Nanobody design against a Bacillaceae general stress protein

This site on a general stress protein from Bacillaceae mixes an acidic loop, nonpolar side chains on strands, and scattered lysine and arginine. The chemical problem is to cover the nonpolar surface while finding partners for charges of both signs. The binder is a 118-residue nanobody.

Target sequence: MKMESINELTSQEDWQNVWKRSMDSPILVYKHSTSCLISARAFKQLKTFQKSGEDEIDCYMVKVIENRRVSNEIAKDTNISHKSPQILLIDKQQVVWNTSHWKITEKRIRKEVR

Starting nanobody: QVQLVETGGGLVQPGGSLKLSCAASGSVSSLVGMGWYRQAPGKQRELVATMYGDEPRGSEDSVKGRFTISRDNAKNTVYLQMNSLKPEDTAVYYCNARKSFSRRGDYWGQGTQVTVSS

Backbone model:
Amino acid sequence: MKMESINELTSQEDWQNVWKRSMDSPILVYKHSTSCLISARAFKQLKTFQKSGEDEIDCYMVKVIENRRVSNEIAKDTNISHKSPQILLIDKQQVVWNTSHWKITEKRIRKEVR
Amino acid sequence: QVQLVETGGGLVQPGGSLKLSCAASGSVSSLVGMGWYRQAPGKQRELVATMYGDEPRGSEDSVKGRFTISRDNAKNTVYLQMNSLKPEDTAVYYCNARKSFSRRGDYWGQGTQVTVSS
């Protein structure tokens, strides 16, 4: 059984390390708004995707209000306008796919990662 | 398995040109894209250019406008046209093919040496 966790980014250093590690393998970065119904549904979709374990990809999240500096730096480094909730698929420091709000579904995530 | 064969490297004088080729074979029907990376002695491997779908991308500063990635109509082969070469471009150039965005979803060639020197 392969179960992976979603690691939370709480500092700009955390983000920079992960950004650099995307040169070695692709990552998913999820922007979460606490107490938001749309974000709650999106996060459940990401967790369902992660628990299947069939697609081995490192997943990270940031709480966009509690860690606004980190969220802003992600938008700056990726050159992708901030949205919440939002998910970004990053390979070698390039965003190859992103989506937001109701479009964040396990099915769409799996389609893009496979 | 995907196999990548790079050709076209060599020694060239500053200001010269080279065209690198990378042909992918094996389980290639579902490749997301291909790209070029380079590694100079003592440095980390860095992006040069990628072609994912029909969208070319490249590194911003030192190579923009001088290097162009292109793809054969038959697919599964990408080229890197390198113009106005500088000694700073000296590196091993690696082809990469992306099959999926999972941890083990990419493949690397063995690299081709490009040397820019008088």

Structures and outcomes alike are computed, with no laboratory measurement behind them. Numbering runs sequentially along each chain and follows no antibody scheme. All mutations are in the binder. Each variant is built on and compared with the baseline, the best design so far, and its mutations carry forward only if it becomes the new baseline.

1. R57G removes a CDR2 arginine that rests against target Q94 and hydrogen-bonds to the backbone of target V95. Predicted binding is essentially unchanged. The glycine only grazes Q94 and binder L47 loses contact with it, but the backbone of binder G58 gains a hydrogen bond there, which may compensate.

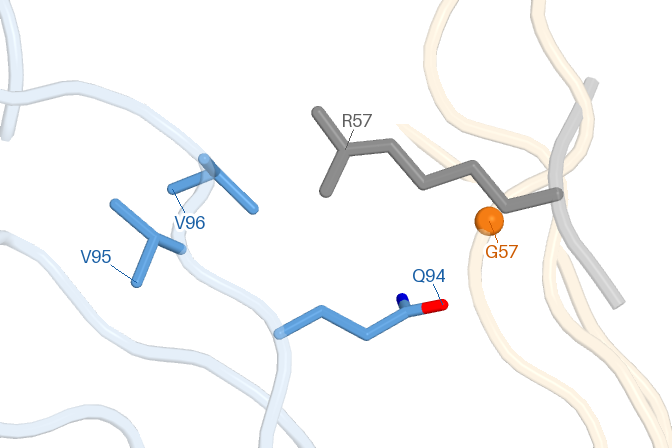
R57G beside target Q94, V95 and V96, with the old side chain gray, the new one orange and target residues blue. The close-ups each come from a single predicted structure, whose polar contacts are dashed; the text goes by what most predictions agree on, which may be fewer bonds.

2. R103D reverses a CDR3 charge that forms salt bridges with target E4, E56 and D58, at a position also bonded to E56 backbone to backbone. The predicted effect is neutral. The aspartate holds no steady contact, while binder S102 now meets target D55 and bonds to the V113 backbone. These new contacts may offset the loss, or the exposed salt bridges may be worth little.

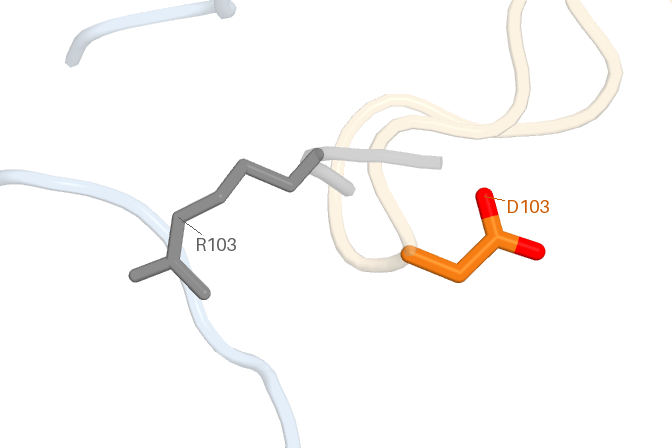
R103D, with the old binder laid onto the new pose and no target residue near enough to draw.

3. R57T puts a short polar residue in place of the arginine that touches target Q94 and V95. Predicted binding stays about level. Threonine merely brushes Q94 and no contact appears elsewhere, so the arginine looks dispensable.

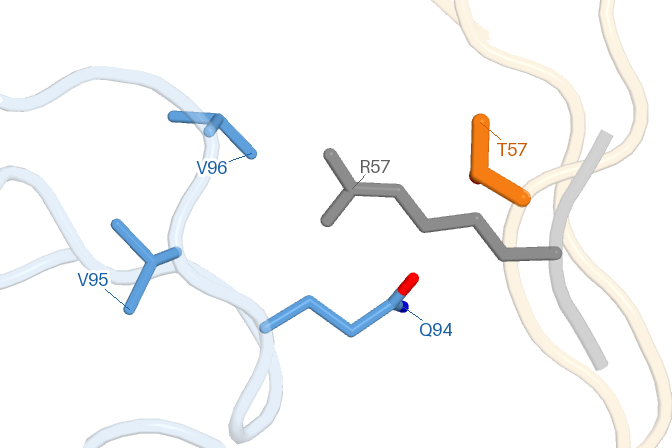
R57T beside target Q94, V95 and V96.

4. R98N and R103S replace two CDR3 arginines. R98 lies against target P26 and pairs with D91, close to the like charge of K92, while R103 pairs with the acidic residues of variant 2. The predicted effect is strongly negative, and the binder cannot be placed reliably. Since position 103 tolerates aspartate, R98N is the likelier cause, though it is not tested alone.

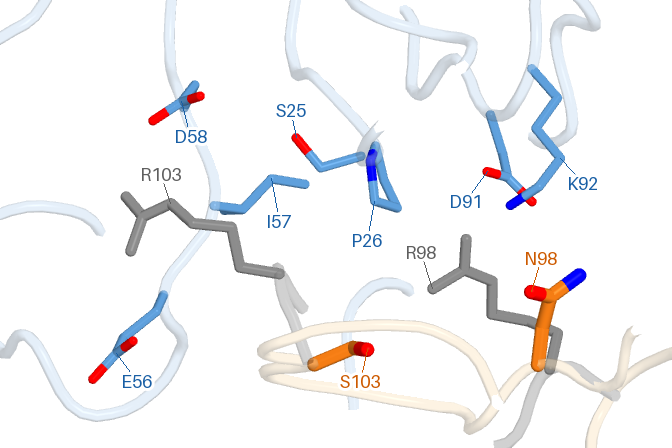
R98N and R103S laid onto the earlier pose, near target P26, E56, D58, D91 and K92.

5. D106S removes the CDR3 carboxylate that forms a salt bridge with target K92. Predicted binding is reduced. Serine scarcely reaches the lysine. Binder Y37 and W108 flank K92 and R98 brings a positive charge close by, so an acid here probably supplies useful balance.

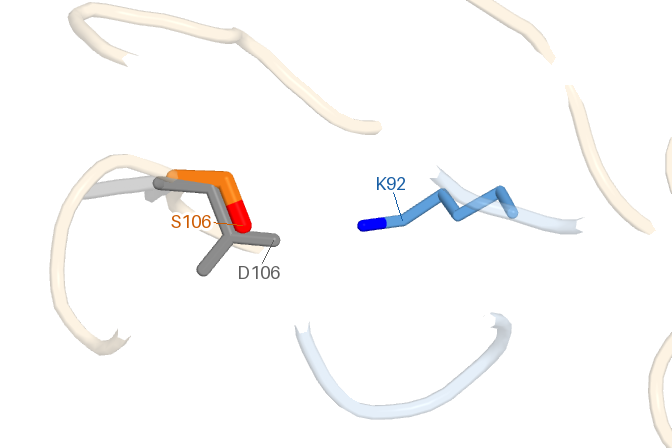
D106S beside target K92.

6. N96S and F101W both alter CDR3. N96 lightly touches target K92, while F101 sits among target P26, L89, D91, V96 and V113 and shares a backbone hydrogen bond with V113. The predicted effect is negative. Serine has no lasting contact, and tryptophan keeps the same partners as phenylalanine. The bulkier ring may fit less well or the asparagine may matter, but the two cannot be separated.

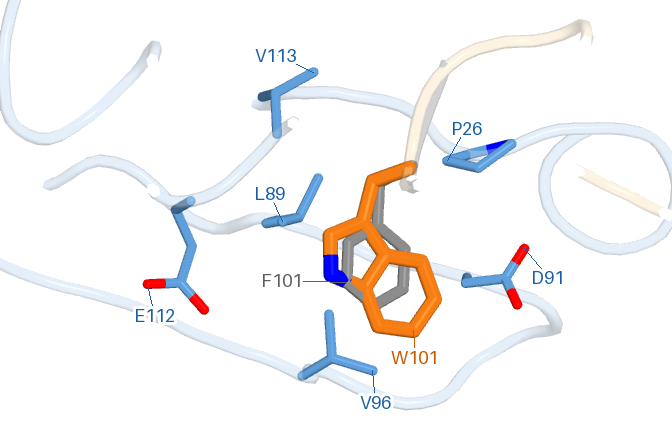
F101W among target P26, L89, D91, V96 and V113.

7. F101L changes only the phenylalanine in that largely nonpolar patch. Predicted binding is reduced. Leucine keeps most partners but misses target P26, and binder S100 loses contact with target R114. A smaller, branched side chain probably covers the patch less completely than the flat ring.

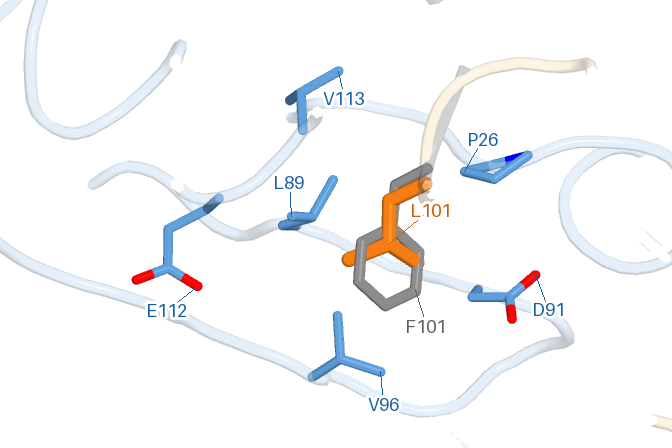
F101L among target P26, L89, D91, V96 and V113.

8. S102M lengthens a CDR3 residue that only skims target P26, E56 and V113. Predicted binding is improved, and this variant becomes the baseline. Methionine lies against target D55, suggesting that extra reach lets this position use surface that serine leaves uncovered.

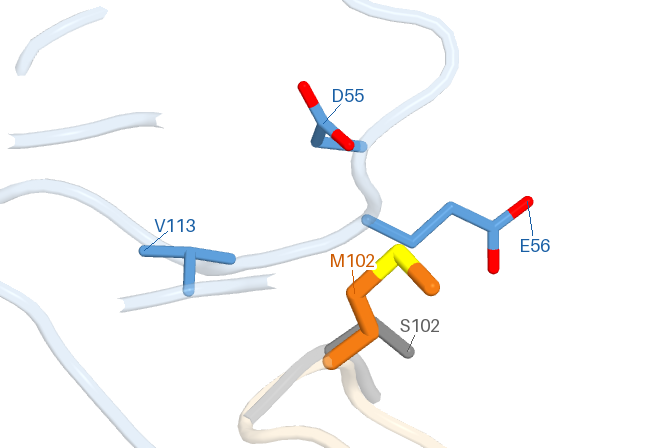
S102M near target D55, E56 and V113.

9. K99P and M102R replace a CDR3 lysine with no steady target contact and the methionine that touches target D55. The predicted effect is positive, and both mutations enter the baseline. R102 forms a salt bridge with D55, lies along target V113 and R114, and hydrogen-bonds to the backbones of R110 and V113, while its own backbone bonds to that of E56. Binder V32 gains contact with R114, as binder T50 loses its bond to target Q94 and F101 its backbone bond to V113. Arginine seems well suited to linking the acidic loop with the target's C-terminal end, but the proline, which makes no contact, may also help by stiffening CDR3.

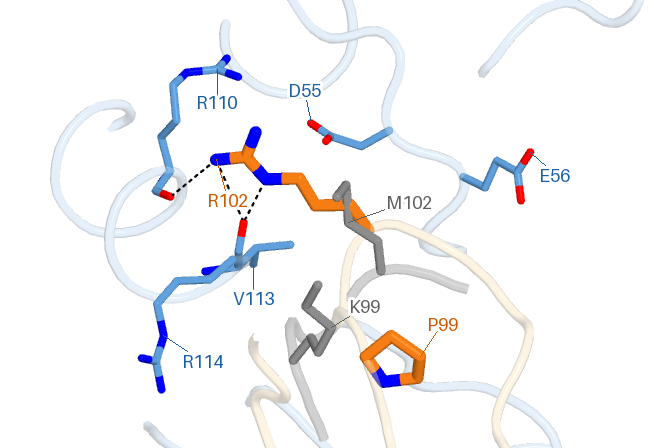
K99P and M102R, with target D55, E56, R110, V113 and R114.

10. R102Y substitutes an aromatic ring for the arginine that spans target D55, E56, R110, V113 and R114. Predicted binding is sharply reduced. Tyrosine hydrogen-bonds to D55 and touches V113, but the salt bridge is gone, and binder V32, S100 and F101 all lose contacts with R114. Bulk apparently cannot replace the charge and hydrogen-bond donors of arginine.

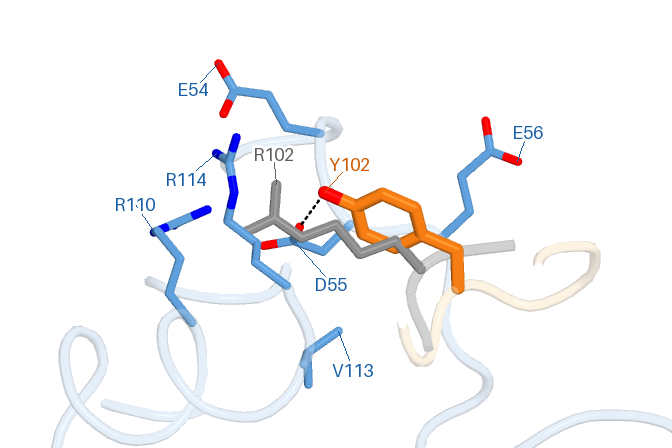
R102Y near target D55, E56, R110, V113 and R114.

11. V32Q makes a small CDR1 residue resting on target R114 longer and polar. The predicted effect is strongly negative. Glutamine still touches R114, and binder R102 loses its bond to the target R110 backbone. That may signal crowding, but the contacts do not explain so large a drop.

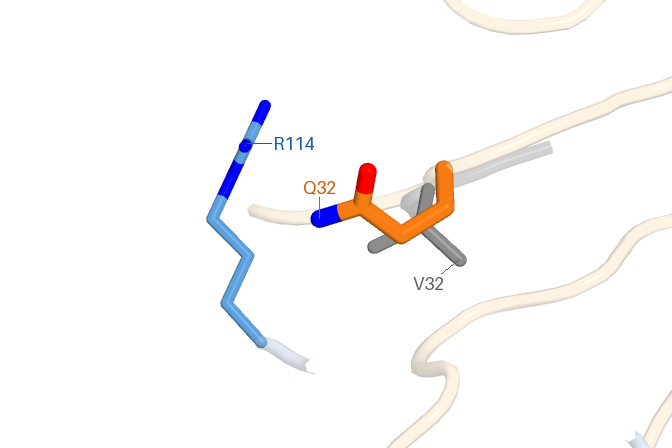
V32Q beside target R114.

12. R104P replaces a CDR3 arginine that touches target S25 and forms a salt bridge with D58. Predicted binding is about the same. Proline makes only glancing contact with target S25 and E56, so the salt bridge appears to add little.

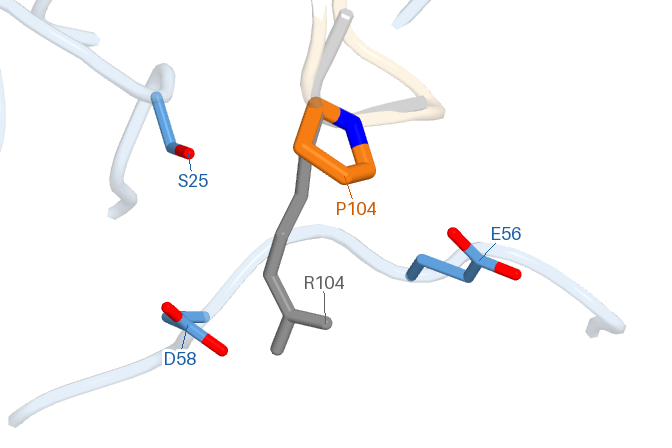
R104P near target S25, E56 and D58.

13. R98W exchanges the arginine that rests on target P26 and pairs with D91 for a large neutral ring. Predicted binding is greatly reduced, with no dependable placement of the binder. This single mutation shows that position 98 matters, and the likely reason is the lost pairing with D91, perhaps compounded by bulk.

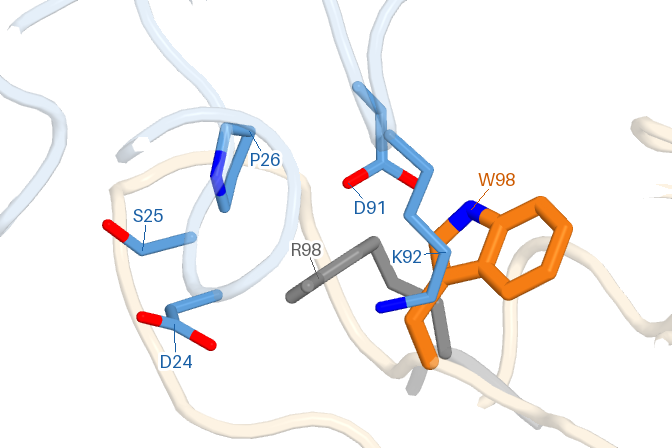
R98W laid onto the earlier pose, near target P26, D91 and K92.

14. R102P replaces the arginine linking target D55 to the backbones of R110 and V113. The predicted effect is strongly negative, and the binder's position becomes uncertain. Proline has neither the charge nor a backbone amide hydrogen, and it restricts the loop's shape, any of which could undo this network.

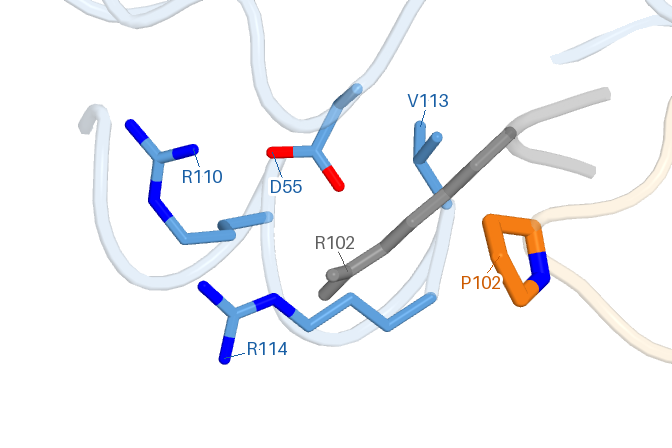
R102P with target D55, R110, V113 and R114.

15. S100N enlarges a CDR3 serine that hydrogen-bonds to the backbone of target R114. Predicted binding is much reduced. Asparagine only grazes target V113 and R114. Binder V32 and F101 lose contacts with R114, and R102 loses its backbone bond to target E56, although R103 gains links to E56 and D58. The larger side chain probably shifts a closely fitted loop.

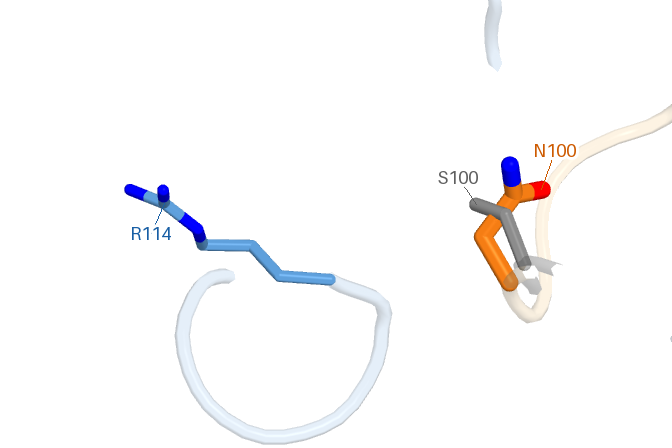
S100N beside target R114.

16. G58A and R98A change a CDR2 glycine in faint contact with target Q94 and the arginine paired with target D91. The predicted effect is strongly negative, leaving no trustworthy arrangement of the complex. This fits the other replacements of R98 and suggests that bulk is not the only issue, although G58A may share the blame.

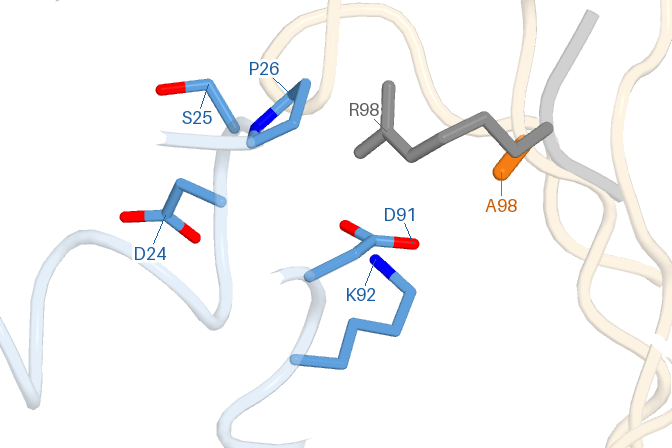
R98A laid onto the earlier pose, near target P26, D91 and K92.

17. R104K swaps one positive side chain for another at the position touching target S25 and D58. Predicted binding is effectively unchanged. Lysine keeps both interactions and adds contact with target E56, while binder R102 loses its bond to target R110. Together with the proline result, this suggests a tolerant position.

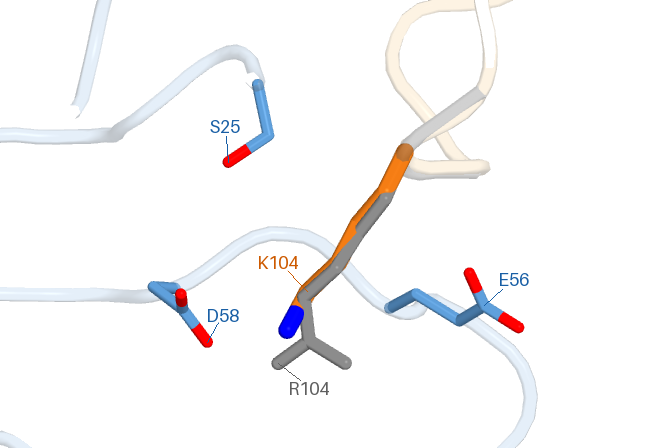
R104K near target S25, E56 and D58.

18. Y52K and R103E alter CDR2 and CDR3. Y52 hydrogen-bonds to target D91 and lies against V96, while R103 by now only brushes target P26 and the acidic loop from E54 to E56. Predicted binding is heavily reduced, and no reliable binding geometry emerges. Losing the tyrosine is a plausible cause, since aspartate was tolerated at 103. That was on an earlier baseline, however, and repulsion of the glutamate by the acidic loop remains possible.

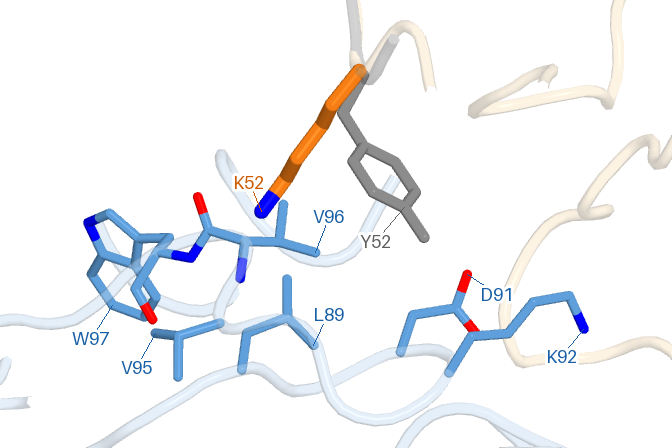
Y52K laid onto the earlier pose, near target L89, D91, K92 and V96.

The best design overall is variant 9, which differs from the start by K99P and S102R. Its predicted binding is greatly improved over the start, and its interface is modelled with confidence.

Final nanobody: QVQLVETGGGLVQPGGSLKLSCAASGSVSSLVGMGWYRQAPGKQRELVATMYGDEPRGSEDSVKGRFTISRDNAKNTVYLQMNSLKPEDTAVYYCNARPSFRRRGDYWGQGTQVTVSS

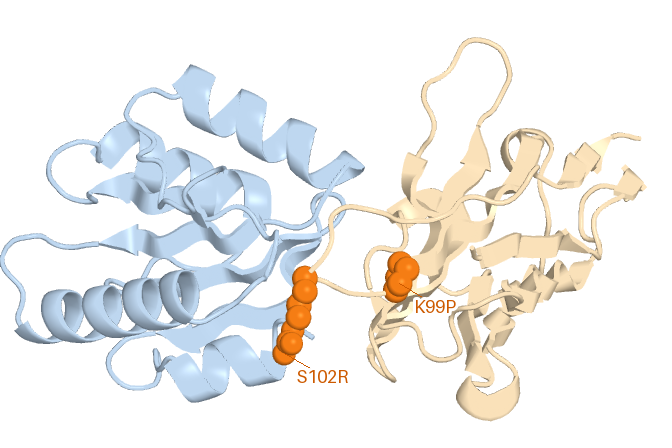
The final complex, with the target pale blue, the binder pale orange and side chains that differ from the start as orange spheres.

Against this target, the predictions favor an interface carried mainly by CDR3. They favor arginine at 98 to pair with target D91, phenylalanine at 101 to cover the patch around target P26, L89, V96 and V113, and arginine at 102 to join target D55 to the C-terminal backbone. An acid at 106 suits target K92. Beside target R114, small residues do best, with serine at 100 and valine at 32. Proline at 99 and tyrosine at 52 are reasonable to keep, though neither is tested alone.

The predictions disfavor replacing R98 or R102, shrinking F101, neutralizing D106, and putting larger polar side chains at 32 or 100. Positions 57 and 104, and 103 in the starting design, accept the single substitutions tried, so a salt bridge or hydrogen bond in a modelled structure does not by itself make a residue necessary.